# Fitting a minibinder to the sporulation protein YqfC

A protein surface built from strands, loops and a little helix poses a mixed chemical problem. Its aromatic and aliphatic side chains favor being covered, while its backbone amides and carbonyls need new hydrogen-bond partners when water is displaced. Such a site on the sporulation protein YqfC from Blautia was the target for a series of variants of an 86-residue minibinder.

Target sequence: MKKNRPWKEQMVSALELPADLAYSEPIVTLTGTTEALIENYKCILVYTESEIVILTLRGKVSICGKNLEILWYTPQEMKITGTISSVFPQKLSG

Starting binder: SPAEPYVLSDEEFEEAVERMRELRESKGKPVRVQLDDNVAAFFLKDGSLAVQDDHGHTVVLAGVEGMSAEDIVRKAFAEINALRAQ

Backbone model:
């Protein structure tokens, strides 16, 4: 099923969101060192104060730091807060 | 196309309920608990319960503080299954 994104398809869907969902690429947006917005993930694999590991279509993304918490979580986006020290994307071996 | 619902045996349901009780006892500290082979849950910072499968389906349940663990598990699976049926 193809989503229609008029701006980016031209482009394909209801929020004008996702040319990037046409590729299903995970997106991590850091705001300073204290917030990360994660898009286009499948689920969370690990949730601790020091590490959050997120499964995506491309592999895993590990977010490491201190006092990590998930502030909110939707089917498309989550926001992580805390002290973020690294973001490590890892492809699944093929 | 609709995916098959997750259906728990009585034993699987009681295990999921015990996992939910453990999660609630963590008092919102970061922890993810597997309710069954397909579905996991964790609390968000605002006290809402996130419920997920490994196929990208997610529901967020508010207002669970006054619910029994049994009712939370029933609602979690009902909501995730409804989403999968879309």
């Amino acid at each position: 099923m193809k989503k229609n994104r008029p701006w980016k398809e031209q482009m394909v869907s209801a929020l004008e969101l996702p040319a990037d969902l046409a590729y299903s690429e995970p997106i991590v947006t850091l705001t300073g060192t204290t917030e990360a917005l994660i898009e286009n993930y499948k689920c969370i694999l690990v949730y601790t104060e020091s590490e959050i590991v997120i499964l995506t279509l491309r592999g895993k993304v590990s977010i490491c730091g201190k006092n990590l918490e998930i502030l909110w979580y939707t089917p498309q986006e989550m926001k992580i807060t805390g002290t973020i020290s690294s973001v490590f994307p890892q492809k699944l071996s093929g | 196309s609709p995916a098959e619902p997750y259906v728990l045996s009585d034993e699987e349901f009681e295990e999921a309920v015990e996992r939910m009780r453990e999660l609630r006892e963590s008092k919102g500290k970061p922890v993810r608990v597997q309710l069954d082979d397909n579905v996991a849950a964790f609390f968000l910072k605002d006290g809402s319960l996130a419920v997920q499968d490994d196929h990208g389906h997610t529901v967020v349940l508010a207002g669970v503080e006054g619910m029994s663990a049994e009712d939370i598990v029933r609602k979690a699976f009902a909501e995730i299954n409804a989403l999968r049926a879309q």

None of these binders was made or tested, so all structures and outcomes were computed rather than measured.

In the starting model, binder strands carrying F42, L44, A50, Q52 and T58 lay against a target patch around I44, Y47, I70 and Y73. The binder's loop residues P30, R32 and K45 added further contacts. Each step made a change to the baseline, meaning the best design up to that point, and was judged against it.

## 1. Q52V

The modeled complex suggested that Q52V loosened binding relative to the baseline. Glutamine, on the binder's third strand, had packed against target C43 and I44 and hydrogen-bonded to Y73 and the I44 backbone. Valine only rested against target Y73. Its short hydrocarbon side chain cannot form hydrogen bonds, which probably explained the loss, and Q52 stayed.

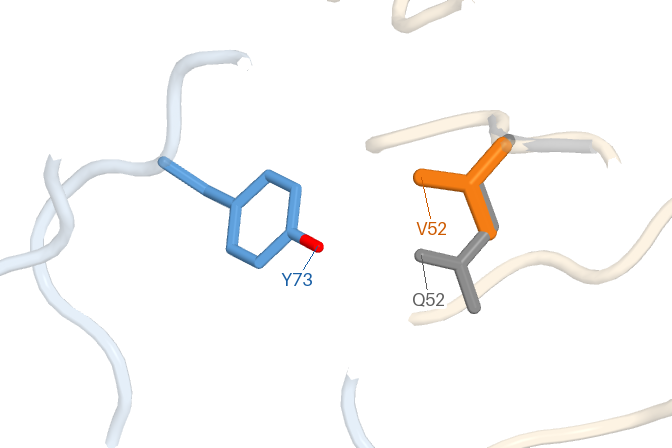
Q52V near target Y73, with the old binder laid onto the new pose, the old side chain in gray, the new one in orange and the target in blue. In every panel, a dashed line is a polar contact in that particular model; only those that persist from model to model count as bonds in the text.

## 2. F42V

With F42V, the binder was predicted to bind far worse. From the second strand, phenylalanine had reached target I44, Y47, I70 and Y73, whereas the valine variant could not be placed reliably on the target. A small, beta-branched side chain was presumably unable to fill this hydrophobic patch. The change was dropped.

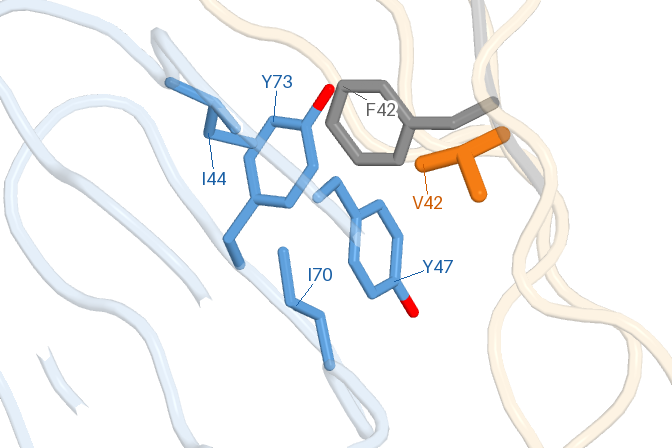
F42V among target I44, Y47, I70 and Y73.

## 3. V31F

In predicted binding, V31F made the design far inferior to the baseline. This loop valine had only grazed target Y47, yet with phenylalanine the model gave no dependable arrangement of the complex. So light a contact did not explain so large an effect. The baseline kept V31.

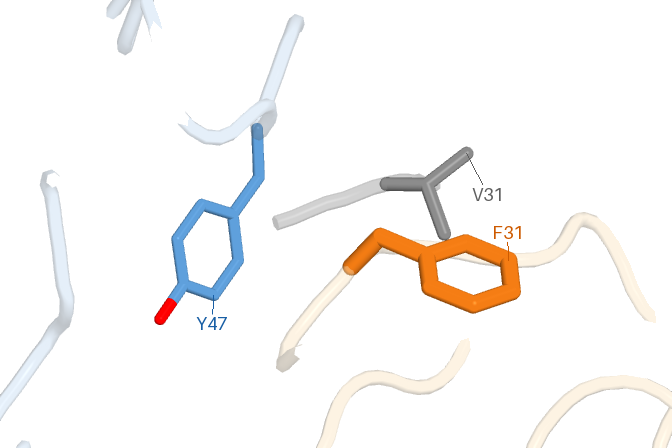
V31F beside target Y47.

## 4. G28P

In the G28P variant, modeled recognition of the target was much poorer. The binder's loop glycine had made only glancing contact with target E69, and the variant had no trustworthy pose. Glycine allows backbone angles that proline forbids, so the change may have distorted the loop, although the contacts could not establish this. It was set aside.

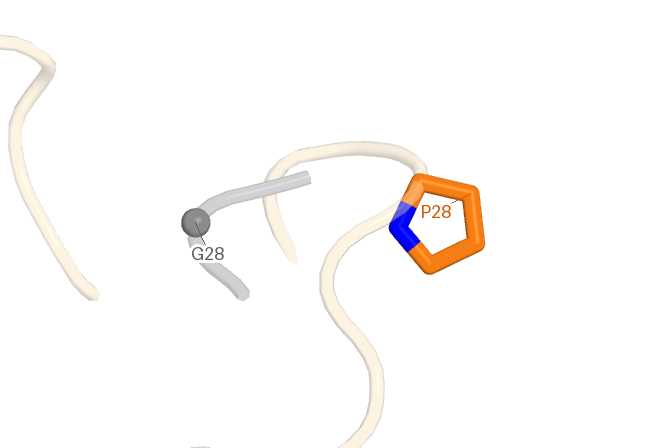
G28P laid onto the earlier design's pose, with no target residue close enough to be drawn.

## 5. P30Y

Introducing P30Y sharply lowered the binder's predicted affinity. Proline, in the same loop, had nestled against target Y47, T48 and E49, while the placement of the tyrosine variant was uncertain. Proline's compact ring and constrained backbone may have provided a fit that tyrosine could not reproduce. The starting design remained the baseline.

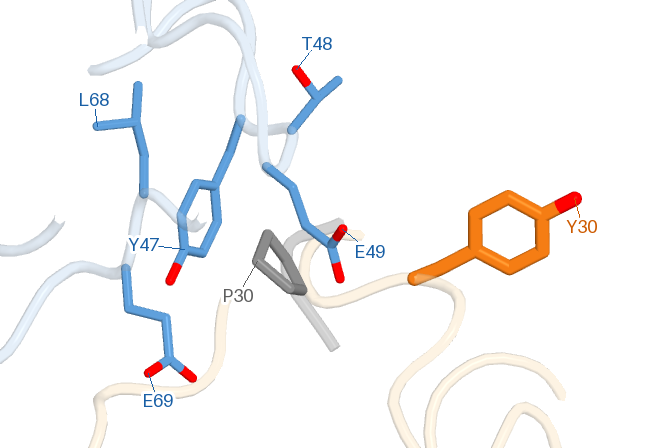
P30Y laid onto the earlier design's pose, with target Y47, T48, E49, L68 and E69.

## 6. R32L

The R32L variant was expected to bind more strongly. The loop arginine had touched target I44 and L45 and hydrogen-bonded to the I44 backbone. Leucine gave up that bond and packed against target W7 and I44 in a shifted pose. Binder Q34 and A40 also came against W7, and binder V31 gained a backbone-to-backbone hydrogen bond with target Y47.

Covering the broad tryptophan ring and pairing the backbones apparently outweighed what arginine had offered. R32L was carried forward into the new baseline.

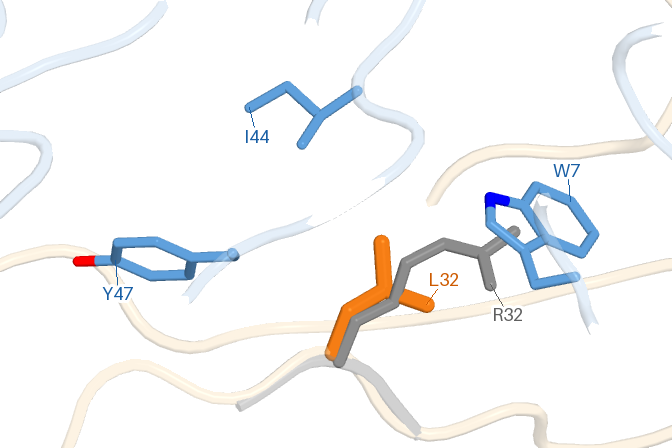
R32L with target W7, I44 and Y47, the old binder laid onto the new pose.

## 7. Q52K

Modeling suggested that Q52K greatly loosened binding. In this baseline, glutamine lay against target W7 and C43, and with lysine no convincing complex emerged. A likely difficulty was fitting a long, positively charged side chain into a site with no suitable partner for its charge. Q52 was retained.

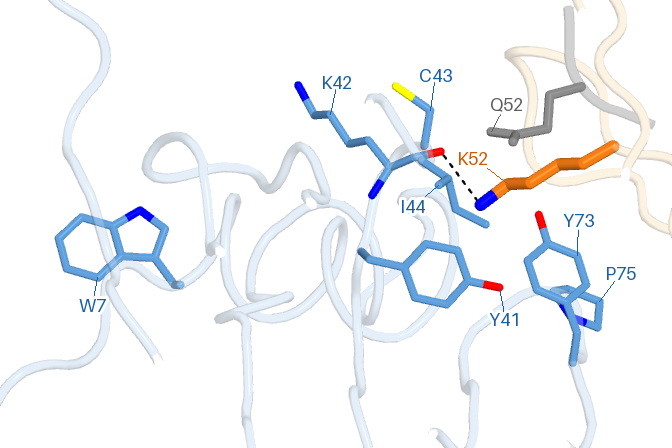
Q52K with target W7, Y41, K42, C43, I44, Y73 and P75.

## 8. A50F

Once A50F was made, the binder was predicted to bind worse. Alanine on the third strand had touched target Y73, and phenylalanine reached I44 as well. However, binder L32 lost contact with target I44, binder F42 lost target Y73, and binder K45 lost its backbone hydrogen bond with target I70. The ring seemed to gain its contact by crowding out its neighbors, and alanine stayed.

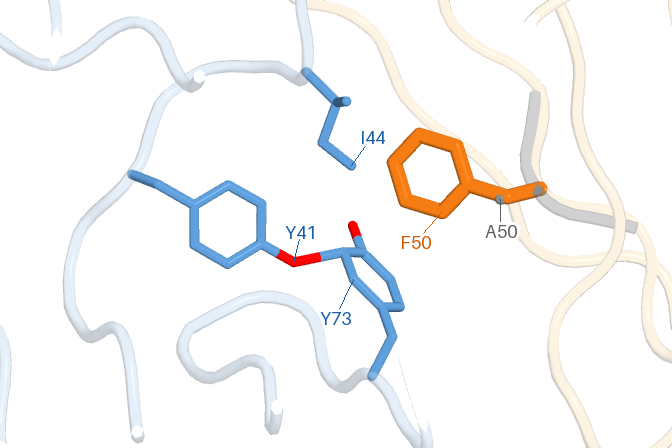
A50F near target Y41, I44 and Y73.

## 9. T58K

In terms of computed binding, T58K made the design superior to the baseline. Threonine, on the fourth strand, had contacted only target Y73. Lysine packed along target Y41, Y73 and P75 and hydrogen-bonded to the backbones of Y41, K42 and P75.

Lysine suits such a site because its methylene chain can lie against rings while its ammonium tip donates hydrogen bonds to carbonyls. This appeared to outweigh the costs: binder K45 lost its salt bridge with target E69 and its backbone bond with I70, and binder V60 left target Y73. T58K joined R32L in the baseline.

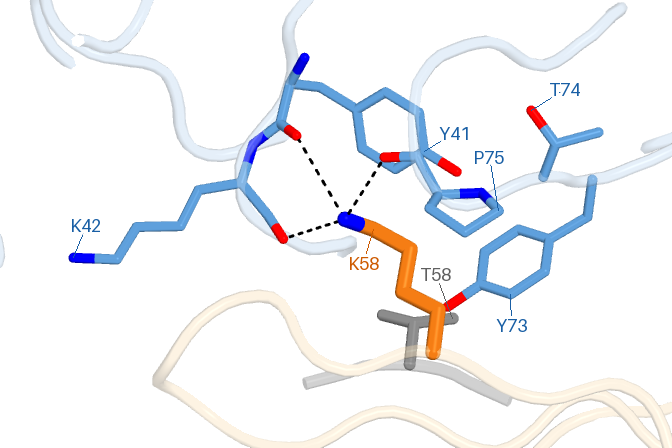
T58K with target Y41, K42, Y73, T74 and P75.

## 10. Q52D

In the Q52D variant, predicted recognition of the target was essentially intact. In the current baseline, glutamine packed against target W7, C43 and I44 and again hydrogen-bonded to Y73 and the I44 backbone. Aspartate kept those bonds but packed only against C43. As the pose shifted, binder V60 regained target Y73, while binder L32, Q34 and A40 came away from target W7.

Unlike valine and lysine, glutamine and aspartate have side chains that accept hydrogen bonds, which may have been what this position needed. With no clear gain, the change was not kept.

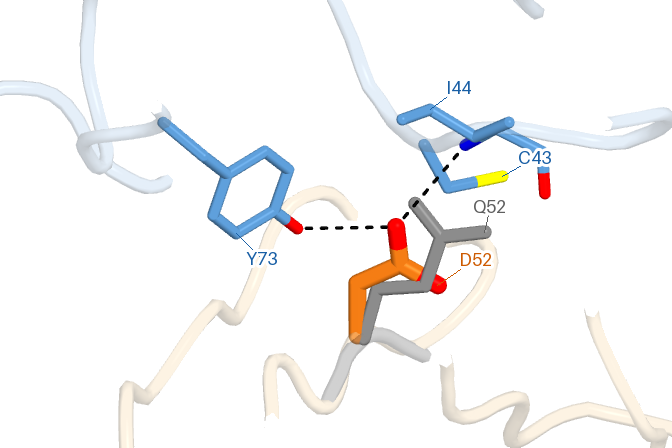
Q52D with target C43, I44 and Y73, the old binder laid onto the new pose.

## 11. F42L

Introducing F42L left the predicted affinity about the same. Leucine preserved phenylalanine's contacts with target Y47 and I70, but not those with I44 and Y73. Target Y73 also lost its packing with binder L44 and its hydrogen bond with binder Q52. In exchange, the backbone of binder V51 bonded to Y73, and binder H55 met target P18.

Leucine reaches farther than valine and apparently covered enough of the patch, so an aromatic ring did not seem essential. The baseline kept F42.

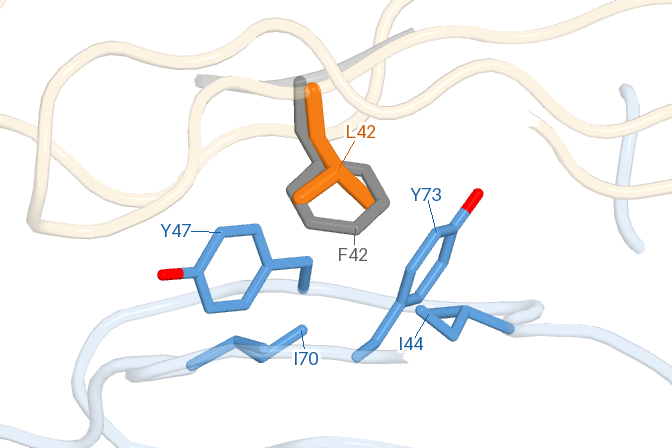
F42L among target I44, Y47, I70 and Y73.

## 12. K58Q

The K58Q variant was predicted to bind less strongly. Glutamine lay against target Y73, T74 and P75, but lacked lysine's packing with Y41 and its hydrogen bonds to the target backbone. Threonine had lacked them too, suggesting that lysine's reach and charged tip mattered more than polarity alone. K58 stayed.

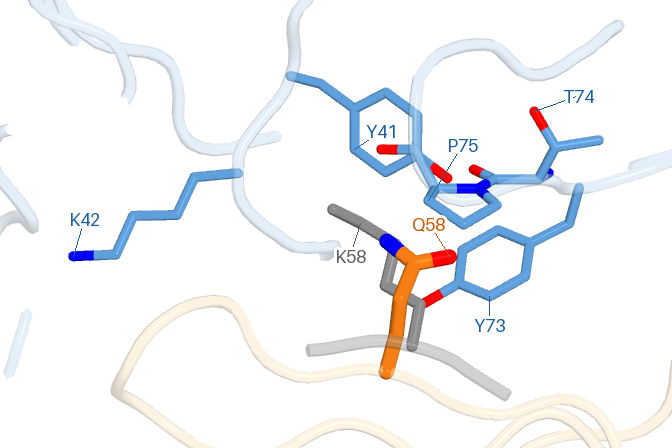
K58Q with target Y41, K42, Y73, T74 and P75.

## 13. P30M

The modeled complex indicated that P30M weakened binding. Methionine kept proline's contact with target Y47 but lost T48 and E49, and a restored salt bridge between binder K45 and target E69 did not compensate. A flexible hydrophobic chain seemed a poor substitute for the rigid ring, and proline was retained.

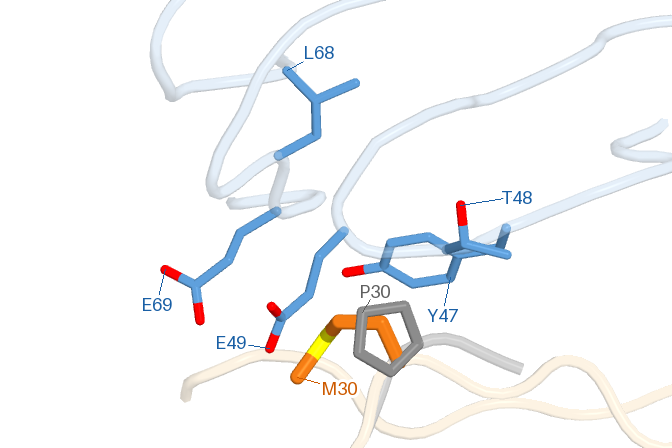
P30M with target Y47, T48, E49, L68 and E69.

## 14. D53N

With D53N, the binder was expected to bind about equally well. Aspartate and asparagine alike only brushed target W7 and C43 from the third strand. Removing the charge probably mattered little because this residue was hardly engaged. The baseline was unchanged.

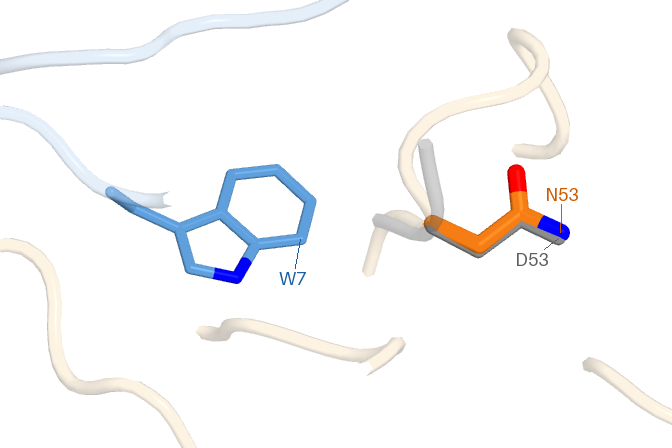
D53N near target W7.

## 15. D54L

For predicted binding, D54L made the design superior to the baseline. The loop aspartate had rested against target W7 and K8, forming a salt bridge with K8. Leucine instead packed against W7 and M11 on the target's helix. Binder H55 also gained a backbone hydrogen bond to target Y23, and binder V60 returned to target Y73.

Surface salt bridges often contribute little because water competes for the charges, so trading one for hydrophobic packing plausibly helped. D54L was carried forward with R32L and T58K.

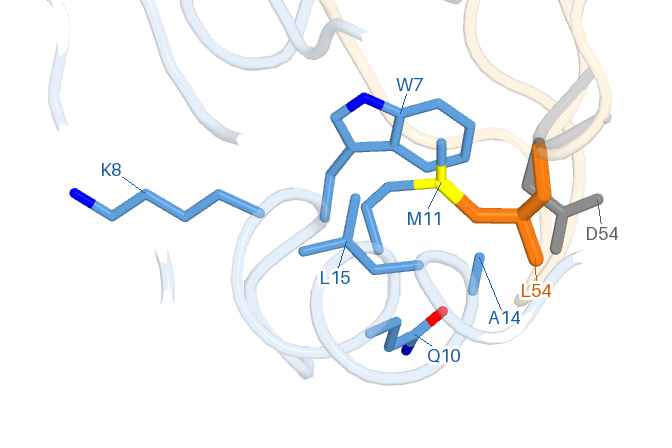
D54L with target W7, K8, Q10, M11, A14 and L15.

## 16. P30V

In the P30V variant, computed recognition of the target was far poorer. Valine made no lasting contact where proline had met target Y47, T48 and E49. Binder V31 and L32 now packed against Y47, but V31 lost its backbone hydrogen bond with that residue. Since large, flexible and small replacements had all fared worse, proline probably contributed through the shape it gave the loop. The change was dropped.

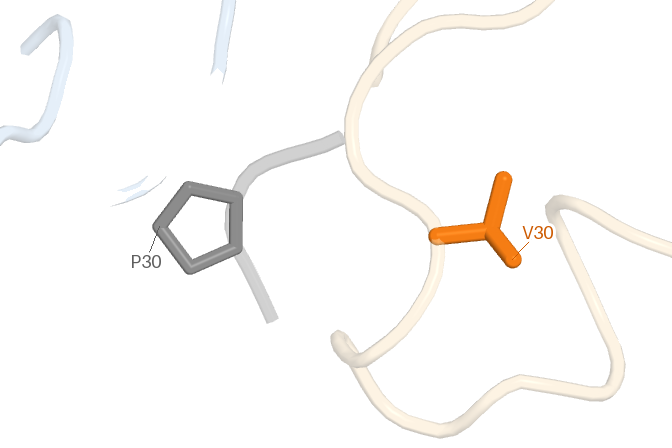
P30V with the old binder laid onto the new pose and no target residue close enough to be drawn.

## 17. V31Y

Introducing V31Y roughly preserved the predicted affinity. Tyrosine made the same backbone-to-backbone hydrogen bond with target Y47 as valine, an interaction that requires no particular side chain. The similarly sized phenylalanine had fared badly in step 3, but on an earlier baseline, before the pose shifted. That context may have mattered, though the contacts did not settle it. V31 stayed.

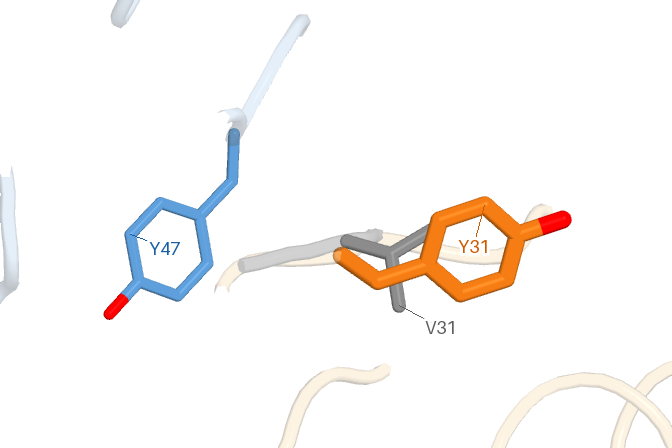
V31Y beside target Y47.

## The final design and what the target wanted

The best design overall was R32L+D54L+T58K. It was predicted to bind far better than the start, with a confidently modeled interface.

Final binder: SPAEPYVLSDEEFEEAVERMRELRESKGKPVLVQLDDNVAAFFLKDGSLAVQDLHGHKVVLAGVEGMSAEDIVRKAFAEINALRAQ

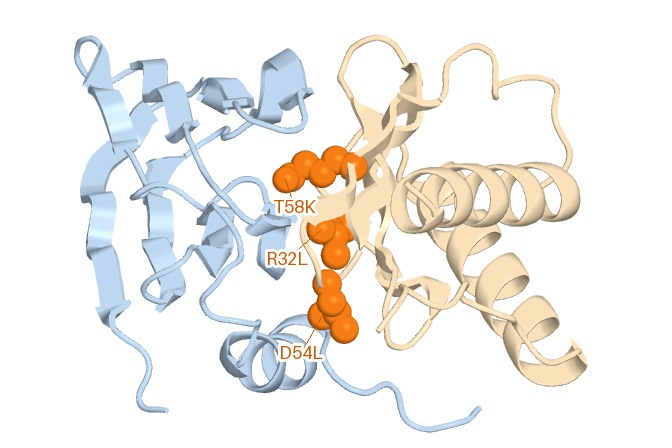
The whole final complex, with the target in pale blue, the binder in pale orange and the side chains that differ from the start as orange spheres.

The predictions favored a sizable hydrophobic residue at binder position 42, either phenylalanine or leucine, against the target patch around Y47 and I70. They also favored leucines over the original charged residues at binder positions 32 and 54, where they covered target W7 together with I44 and M11.

Polar side chains were favored where they could reach the target's backbone: glutamine or aspartate at binder position 52 for target I44, and lysine at position 58 for target Y41, K42 and P75. In the binder's loop, the models preferred G28 and P30, with the backbone of position 31 paired to target Y47.

The predictions argued against replacing the binder's P30, putting proline at 28, shrinking 42 to valine, placing valine or lysine at 52, or shortening K58. They also favored keeping position 50 small, since phenylalanine there cost neighboring contacts, and called for caution with aromatic residues at 31, which gave mixed results.